# Design review of a minibinder against an Arthrobacter MazG protein

The starting design was a 67-residue minibinder with two helices resting against its target, a MazG nucleotide pyrophosphohydrolase domain-containing protein from Arthrobacter.

Target sequence: MTHESLMAYLIEEAYELADVVEAPGPLDADALKGELGDVLYQVMLHSLLQSETGGFTLADVAETLRAKLVRRNSHVFRPDGSLQDHFPESIAEIERSYEAAKAVEKPRGHTVFDSLPASLPALSLAAETLDRVEGRADGRASRAQGDPPQTEDELGELLFDVVRAARAQGLDAERALRTAVRRFQQP

Starting binder: GIKPDFSGKSVEELDKAEKKYLKMAEEAGEEEVSEEEKQYVLQLFKILKELSSFKNYLNEQDELLNQ

Backbone model:
Amino acid sequence: MTHESLMAYLIEEAYELADVVEAPGPLDADALKGELGDVLYQVMLHSLLQSETGGFTLADVAETLRAKLVRRNSHVFRPDGSLQDHFPESIAEIERSYEAAKAVEKPRGHTVFDSLPASLPALSLAAETLDRVEGRADGRASRAQGDPPQTEDELGELLFDVVRAARAQGLDAERALRTAVRRFQQP
Amino acid sequence: GIKPDFSGKSVEELDKAEKKYLKMAEEAGEEEVSEEEKQYVLQLFKILKELSSFKNYLNEQDELLNQ
Repeated sequence: MTHESLMAYLIEEAYELADVVEAPGPLDADALKGELGDVLYQVMLHSLLQSETGGFTLADVAETLRAKLVRRNSHVFRPDGSLQDHFPESIAEIERSYEAAKAVEKPRGHTVFDSLPASLPALSLAAETLDRVEGRADGRASRAQGDPPQTEDELGELLFDVVRAARAQGLDAERALRTAVRRFQQP
Repeated sequence: GIKPDFSGKSVEELDKAEKKYLKMAEEAGEEEVSEEEKQYVLQLFKILKELSSFKNYLNEQDELLNQ
């Protein structure tokens, strides 16, 4: 059992959780509780691997998250841990404070894309990439509607344009395609 | 050097901070802090208290197992 060998299980559990959340109809709370437990189990196994070799413990993981949440909510906490004496004027200001604290934690020379998980499903990766460039000119015009793509490069650009259009409409392309596939699979 | 003490806040310290936040928000009024912002911060305090309790439980279990 290694960190690498466990990754497939954690990823599978995340998608099983997504299946419960995205299923049509009312949310099945008992199923949700079970899938959250399966994700927690994977976190515990990774922590056990570390603690058994003299590394960090699950308690250390919990403390790391706690400290991160305090640092990243500077609209609530001053750097010394005391409460702020004023309030942000908007949810957008809260989000800016969160991202600013996150940016300070990163090494110099990082691009806006460096924190994106390279292993995200492709439509999700495209959407997250576009979110990171919002408010910046990316210089790329939308591709005009035209002939079917003849190469994988052309197909990739078409798919990226679909994600861009979906994002402009507030739609999640990855989820939409997954739902359409599930619908096709039903008799 | 000197670091701020972000570590180890007890559930009691977090309860006190949450109550102080709520009093400040009530005194400031809705034009200074929206209900959405208040609910976000209250959720943050709940998560922090859960994490503190979880960490303490795990440390207690480790101590028992090492006996």

The binder's second helix laid Val41, Leu44, Phe45, Leu48, Leu51, Phe54 and Leu58 along a largely nonpolar strip running from target Leu58 to Phe77. Binder Tyr40 hydrogen-bonded to target Asn73, and binder Lys55 formed a salt bridge with target Glu63. From the binder's first helix and the following loop, Tyr21, Met24, Ala28 and Val33 gathered around target Phe87, while Lys20 lay against target Leu83.

All structures and outcomes here came from computation, and none from experiment. Each round made one or more swaps in the incumbent, the best binder so far.

Round 1. With loop phenylalanine 6 changed to tryptophan, the binder was predicted to bind about as well as the starting design. Phe6 had no consistent partner, whereas the larger indole reached target Phe77 and Gly81 and hydrogen-bonded to the Gly81 backbone. The added contacts brought no evident benefit, and the swap was dropped.

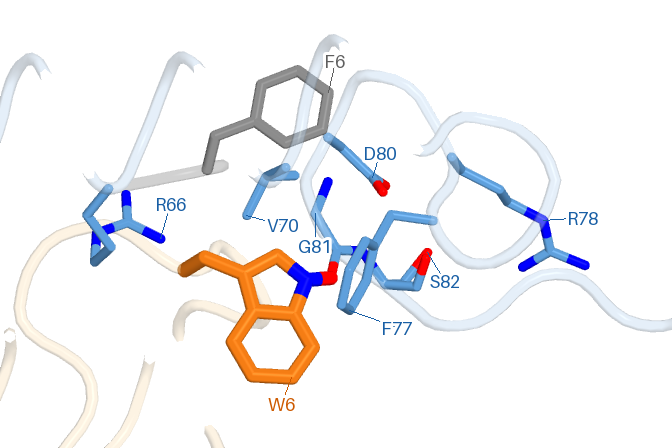
Phenylalanine 6 to tryptophan near target Phe77 and Gly81, with the old side chain gray, the new one orange and target residues blue. The close-ups each come from a single predicted structure, whose polar contacts are dashed; some don't hold up in repeat predictions, and the text doesn't count them.

Round 2. After the swap of phenylalanine 45 to leucine in the second helix, predicted affinity was essentially unchanged. Leucine held on to target Phe77 but gave up Val76, and binder Ala17 gained contact with target Leu83. A smaller nonpolar side chain seemed adequate here, though it offered no advantage, so Phe45 stayed.

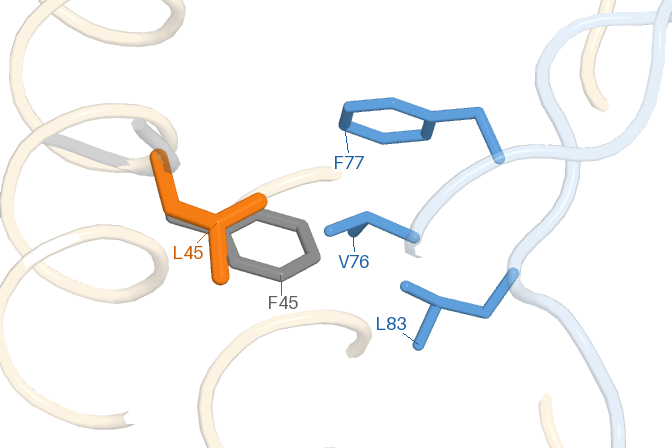
Phenylalanine 45 to leucine, with target Val76, Phe77 and Leu83.

Round 3. Under alanine 25 to valine and tyrosine 40 to glutamate, the modelled interface became neither stronger nor weaker. In the first helix, valine settled against target Phe87, which alanine had only grazed. In the second, glutamate lost the tyrosine's hydrogen bond to target Asn73 and found no replacement. A gain may have offset a loss, or both may have mattered little. Neither swap was kept.

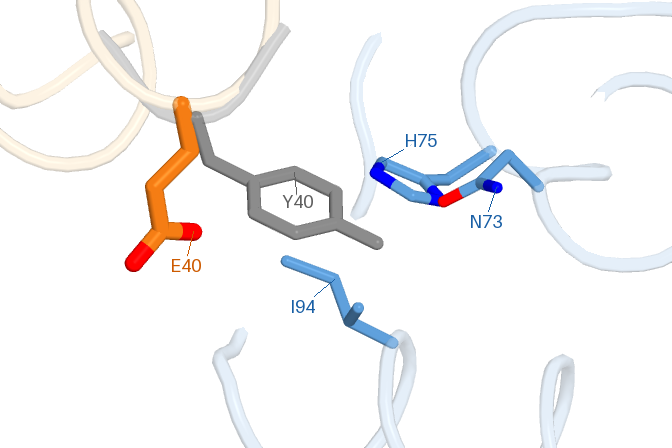
Tyrosine 40 to glutamate, with target Asn73, His75 and Ile94.

Round 4. For the second-helix pair leucine 48 to glutamine and phenylalanine 54 to tyrosine, computed affinity fell. Leu48 had touched target Arg66, Leu69, Val70 and Phe77; glutamine retained only Arg66, adding a hydrogen bond to it. Tyr54 still rested on target Leu58. Lost nonpolar packing at position 48 was the likelier cause, although the swaps were not separated. Both were discarded.

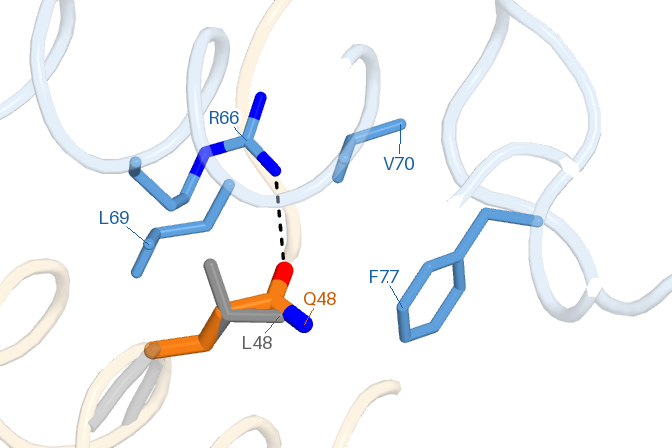
Leucine 48 to glutamine among target Arg66, Leu69, Val70 and Phe77.

Round 5. Next to the incumbent, the lysine 55 to alanine variant was predicted to bind about equally well. This second-helix lysine had lain against target Ala62 and paired with Glu63, but it also sat near the positive charge of target Arg66. Alanine touched only target Ala59. Removing an attraction and a repulsion together may have evened out. Lys55 remained.

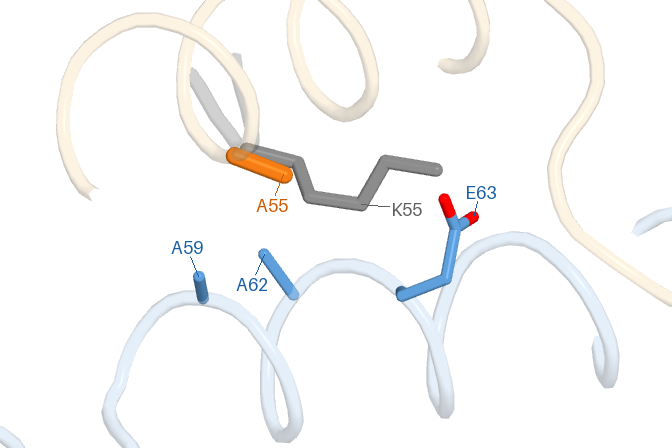
Lysine 55 to alanine, with target Ala59, Ala62 and Glu63.

Round 6. After phenylalanine 6 to histidine, predicted affinity improved. Neither the old ring nor the smaller, more polar one held a lasting contact with the target, so the contacts did not explain the gain. The His6 design became the incumbent.

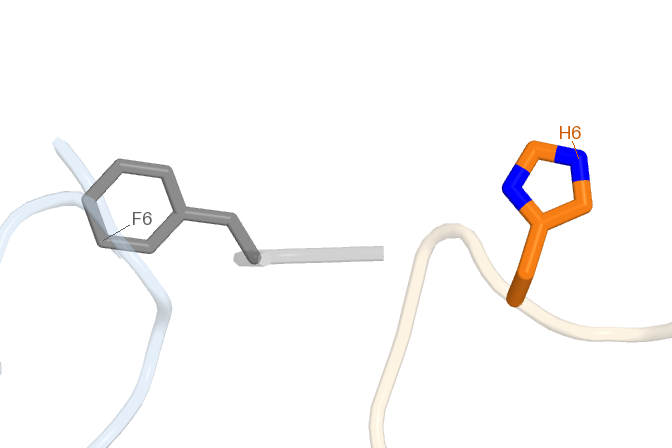
Phenylalanine 6 to histidine, with the old binder laid onto the new pose and no target residue near enough to draw.

Round 7. Under alanine 17 to isoleucine and leucine 44 to phenylalanine, the modelled interface became weaker. Ala17, in the first helix, had brushed target Leu83, while isoleucine reached Phe77. Binder Leu44 touched target Asn73 and Phe77 in this incumbent, and phenylalanine added Leu69 and Val76. However, binder Tyr40 lost its hydrogen bond to target Asn73 and met Ile91 instead. The combined bulk may have shifted the fit, and neither swap was retained.

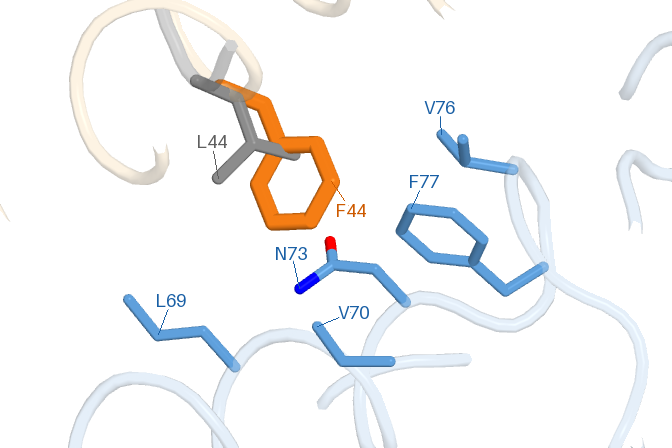
Leucine 44 to phenylalanine among target Leu69, Asn73, Val76 and Phe77.

Round 8. For the leucine 44 to lysine variant, computed affinity fell sharply. Lysine lost target Phe77 and only skimmed Asn73, and farther off binder Ala28 parted from target Phe87. A charged group was probably costly on this largely nonpolar patch, where it found no acidic partner. The incumbent stood.

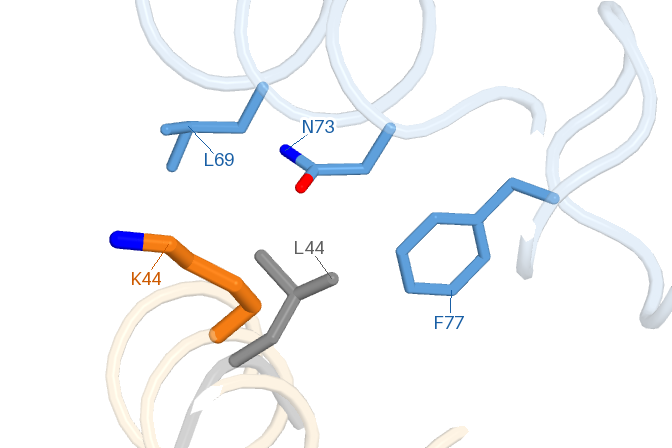
Leucine 44 to lysine, with target Leu69, Asn73 and Phe77.

Round 9. The leucine 51 to tyrosine variant was predicted to bind far worse than the incumbent. From the second helix, leucine had fitted against target Ala62, Leu65 and Arg66. The variant could not be placed reliably, so its contacts were unknown, but a long ring with a polar tip plausibly did not fit between the helices. Leu51 was kept.

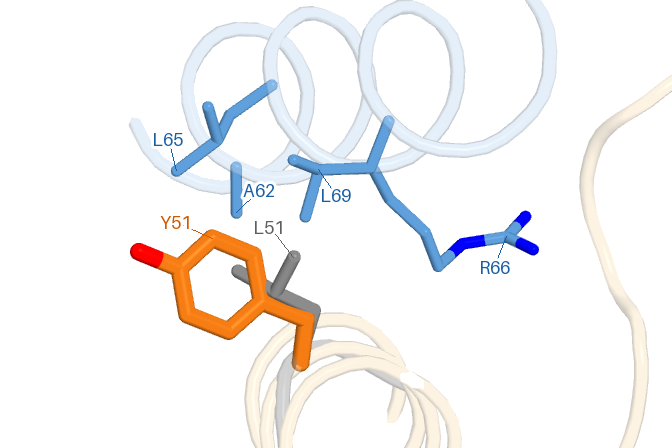
Leucine 51 to tyrosine, with target Ala62, Leu65, Arg66 and Leu69.

Round 10. After the loop swaps glycine 8 to tryptophan and lysine 9 to leucine, expected affinity was reduced. Tryptophan lay against target Arg66 and Val70, where glycine had made no regular contact. Leucine, like lysine, only grazed target Arg66, and it also brushed Gly81. Losing the glycine's flexibility or the lysine's charge might have outweighed the new packing. The pair was dropped.

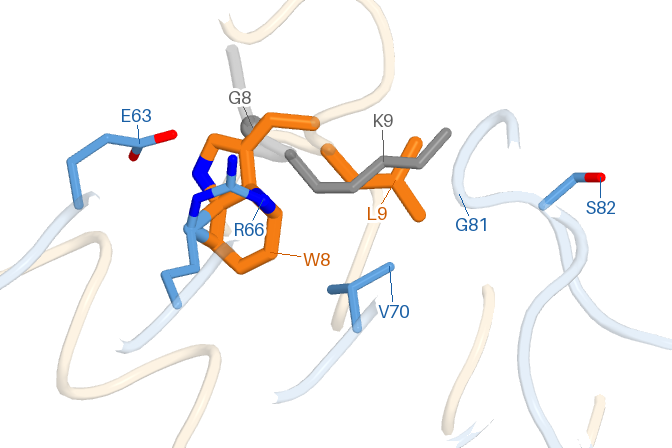
Glycine 8 to tryptophan and lysine 9 to leucine, near target Arg66, Val70 and Gly81.

Round 11. Under glycine 8 to histidine, the modelled interface stayed about as strong as before. Neither residue engaged the target consistently. Glycine thus appeared dispensable, which suggested that the previous loss came from tryptophan in particular or from the change at position 9. The swap was not carried forward.

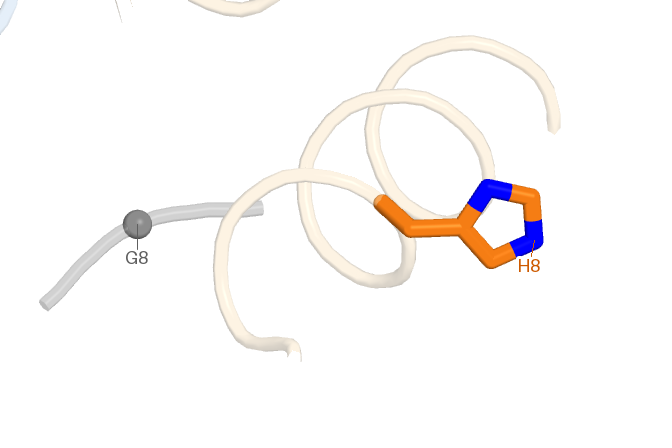
Glycine 8 to histidine, with the old binder superposed on the new pose and no target residue within drawing range.

Round 12. For methionine 24 to phenylalanine together with phenylalanine 54 to asparagine, predicted affinity fell steeply. Binder Met24 had rested on target Asp85 and Phe87, and binder Phe54 on target Leu58. No dependable pose emerged for the variant. A rigid ring might have crowded the target loop, or asparagine might have left the target leucine uncovered, but blame could not be assigned. Both swaps were rejected.

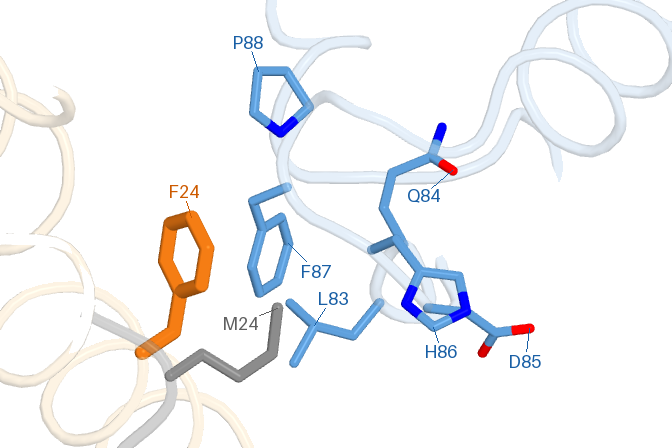
Methionine 24 to phenylalanine beside the target stretch from Leu83 to Pro88.

Round 13. With glutamate 32 to leucine and leucine 44 to isoleucine, the binder was predicted to bind better than the incumbent. In the loop between the helices, Leu32 reached target Ser90, whereas glutamate had lacked a stable partner. Ile44 kept target Phe77 and traded polar Asn73 for nonpolar Leu69. Binder Tyr21, Met24 and Ala25 also gained contacts with target Val76, His86 and Phe87, respectively. Either swap could have improved the packing, and both passed into the new incumbent.

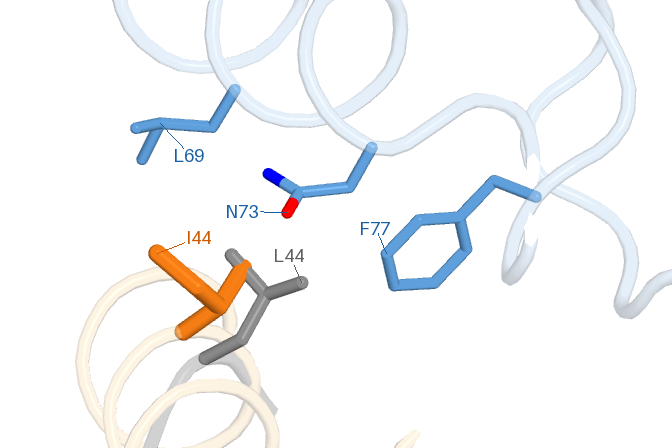
Leucine 44 to isoleucine, with target Leu69, Asn73 and Phe77.

Round 14. After lysine 55 to tyrosine, computed affinity was reduced. Tyrosine touched target Ala59, giving up Ala62 and the salt bridge to Glu63. Alanine had made the same exchange without penalty in an earlier incumbent, so the ring's bulk seemed a likelier problem than the missing charge alone. Lys55 stayed.

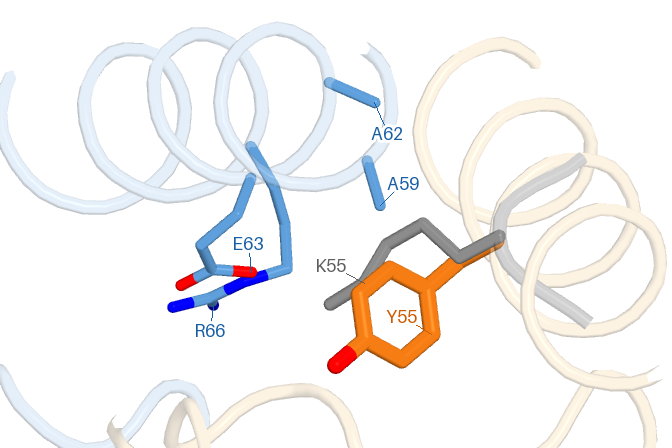
Lysine 55 to tyrosine, with target Ala59, Ala62, Glu63 and Arg66.

Round 15. Under leucine 51 to phenylalanine, the modelled interface became much weaker. The ring kept target Leu65 and Arg66 but lost Ala62, and the binder's first helix shed contacts with target Leu83, His86 and Phe87. Since phenylalanine lacks tyrosine's hydroxyl, this result and round 9 together pointed to aromatic size and shape as the trouble. The swap was discarded.

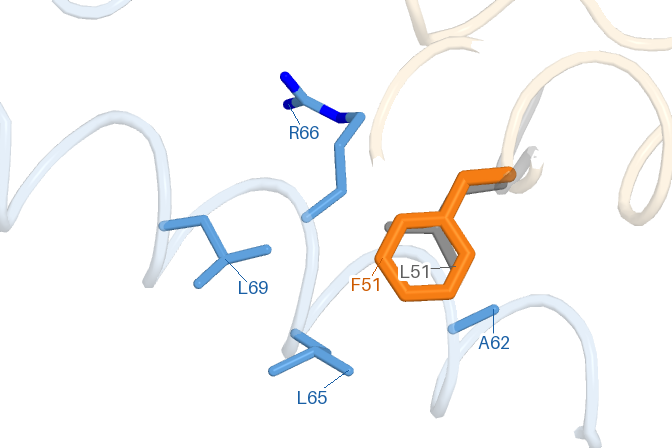
Leucine 51 to phenylalanine, with target Ala62, Leu65, Arg66 and Leu69.

Round 16. For the methionine 24 to arginine variant, predicted affinity rose. Methionine had touched target Leu83, His86 and Phe87; arginine kept Phe87 and hydrogen-bonded to the backbone of target Gln84. Its long stem could cover the ring while its tip donated a hydrogen bond, which probably suited this target loop. Binder Lys9 also gained contact with target Asp80. Arg24 joined the incumbent.

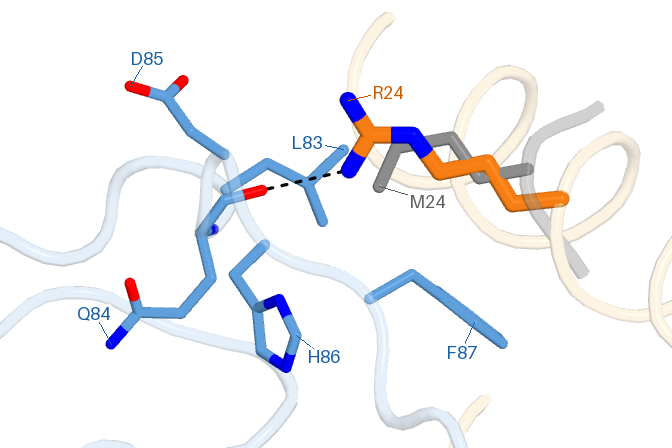
Methionine 24 to arginine beside the target stretch from Leu83 to Phe87.

Round 17. With leucine 32 to glycine and tyrosine 40 to glutamate, the binder was predicted to bind far worse. Leu32 had lain against target Glu89 and Ser90, and Tyr40 against target Asn73 and Tyr98. Neither replacement held a contact, and binder Glu37 lost its hydrogen bond to target Tyr98. Glu40 had been tolerated in round 3, but in a different setting, so the loss could not be pinned on glycine alone. Neither swap was kept.

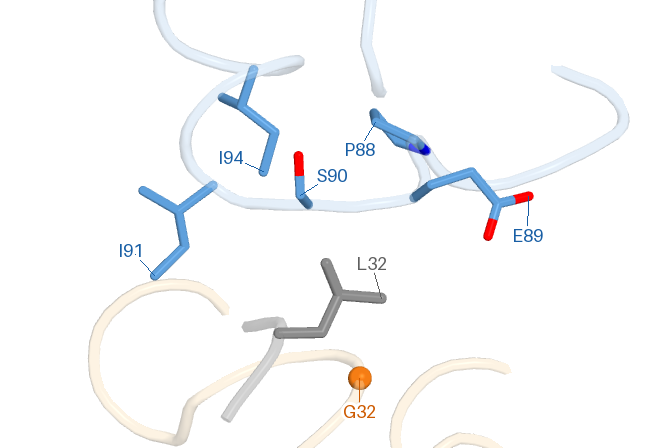
Leucine 32 to glycine, near target Glu89, Ser90 and Ile91.

Round 18. After glutamate 31 to glutamine, expected affinity was about the same. Both side chains merely brushed target Ile91 from the binder's loop, so the charge seemed to matter little at this edge. The incumbent was left as it was.

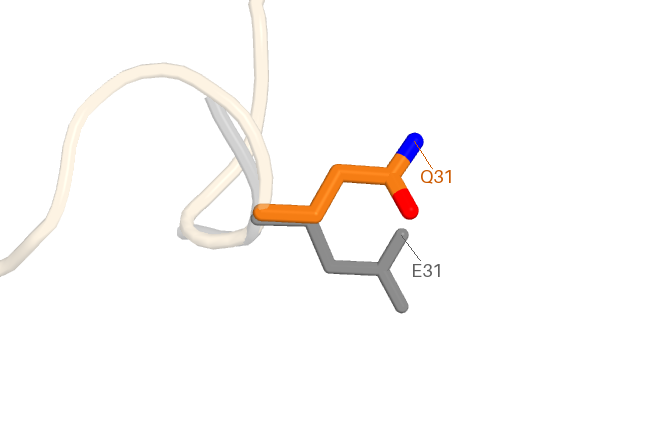
Glutamate 31 to glutamine, with no target residue close enough to show.

The best design was the one from round 16, which had a confidently modelled interface and was predicted to bind far better than the start. It carried phenylalanine 6 to histidine, methionine 24 to arginine, glutamate 32 to leucine and leucine 44 to isoleucine.

Final binder: GIKPDHSGKSVEELDKAEKKYLKRAEEAGEELVSEEEKQYVLQIFKILKELSSFKNYLNEQDELLNQ

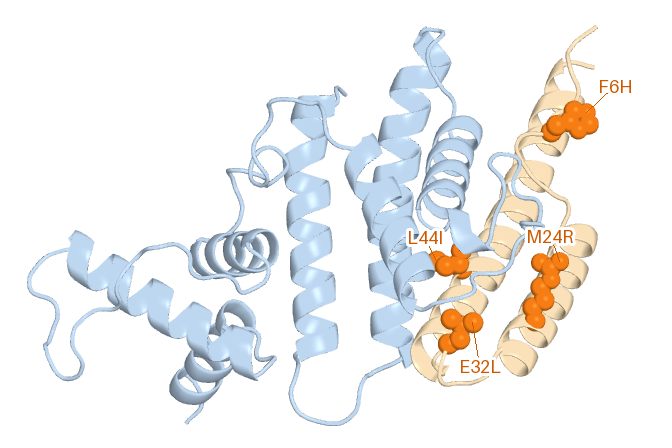
The whole final complex, with the target pale blue, the binder pale orange and the side chains that differ from the start as orange spheres.

Against this target, the predictions favored a closely fitting nonpolar helix face along the strip from target Leu58 to Phe77. Its center called for aliphatic binder residues: Ile44 against target Leu69 and Phe77, Leu48 against those and Val70, and Leu51 against target Ala62 and Leu65. Binder Val41, Phe45, Ile47, Phe54 and Leu58 completed the face, with leucine also tolerated at 45. At the target loop around Phe87, the preferred binder combined packing from Tyr21, Ala28 and Val33 with Arg24, which could also hydrogen-bond to the target backbone. Binder Leu32 and Tyr40 were best retained together, and His6 was favored for no visible reason.

The predictions ran most clearly against lysine at binder position 44, aromatic rings at 51 and, less severely, tyrosine at 55. Paired swaps also cast doubt on polar amides at 48 and 54, a ring at 24, and added bulk at 17 and 44 or from tryptophan at 8. Extra contacts alone were a poor guide: the models appeared to favor side chains that matched the local shape and polarity while leaving the rest of the interface seated.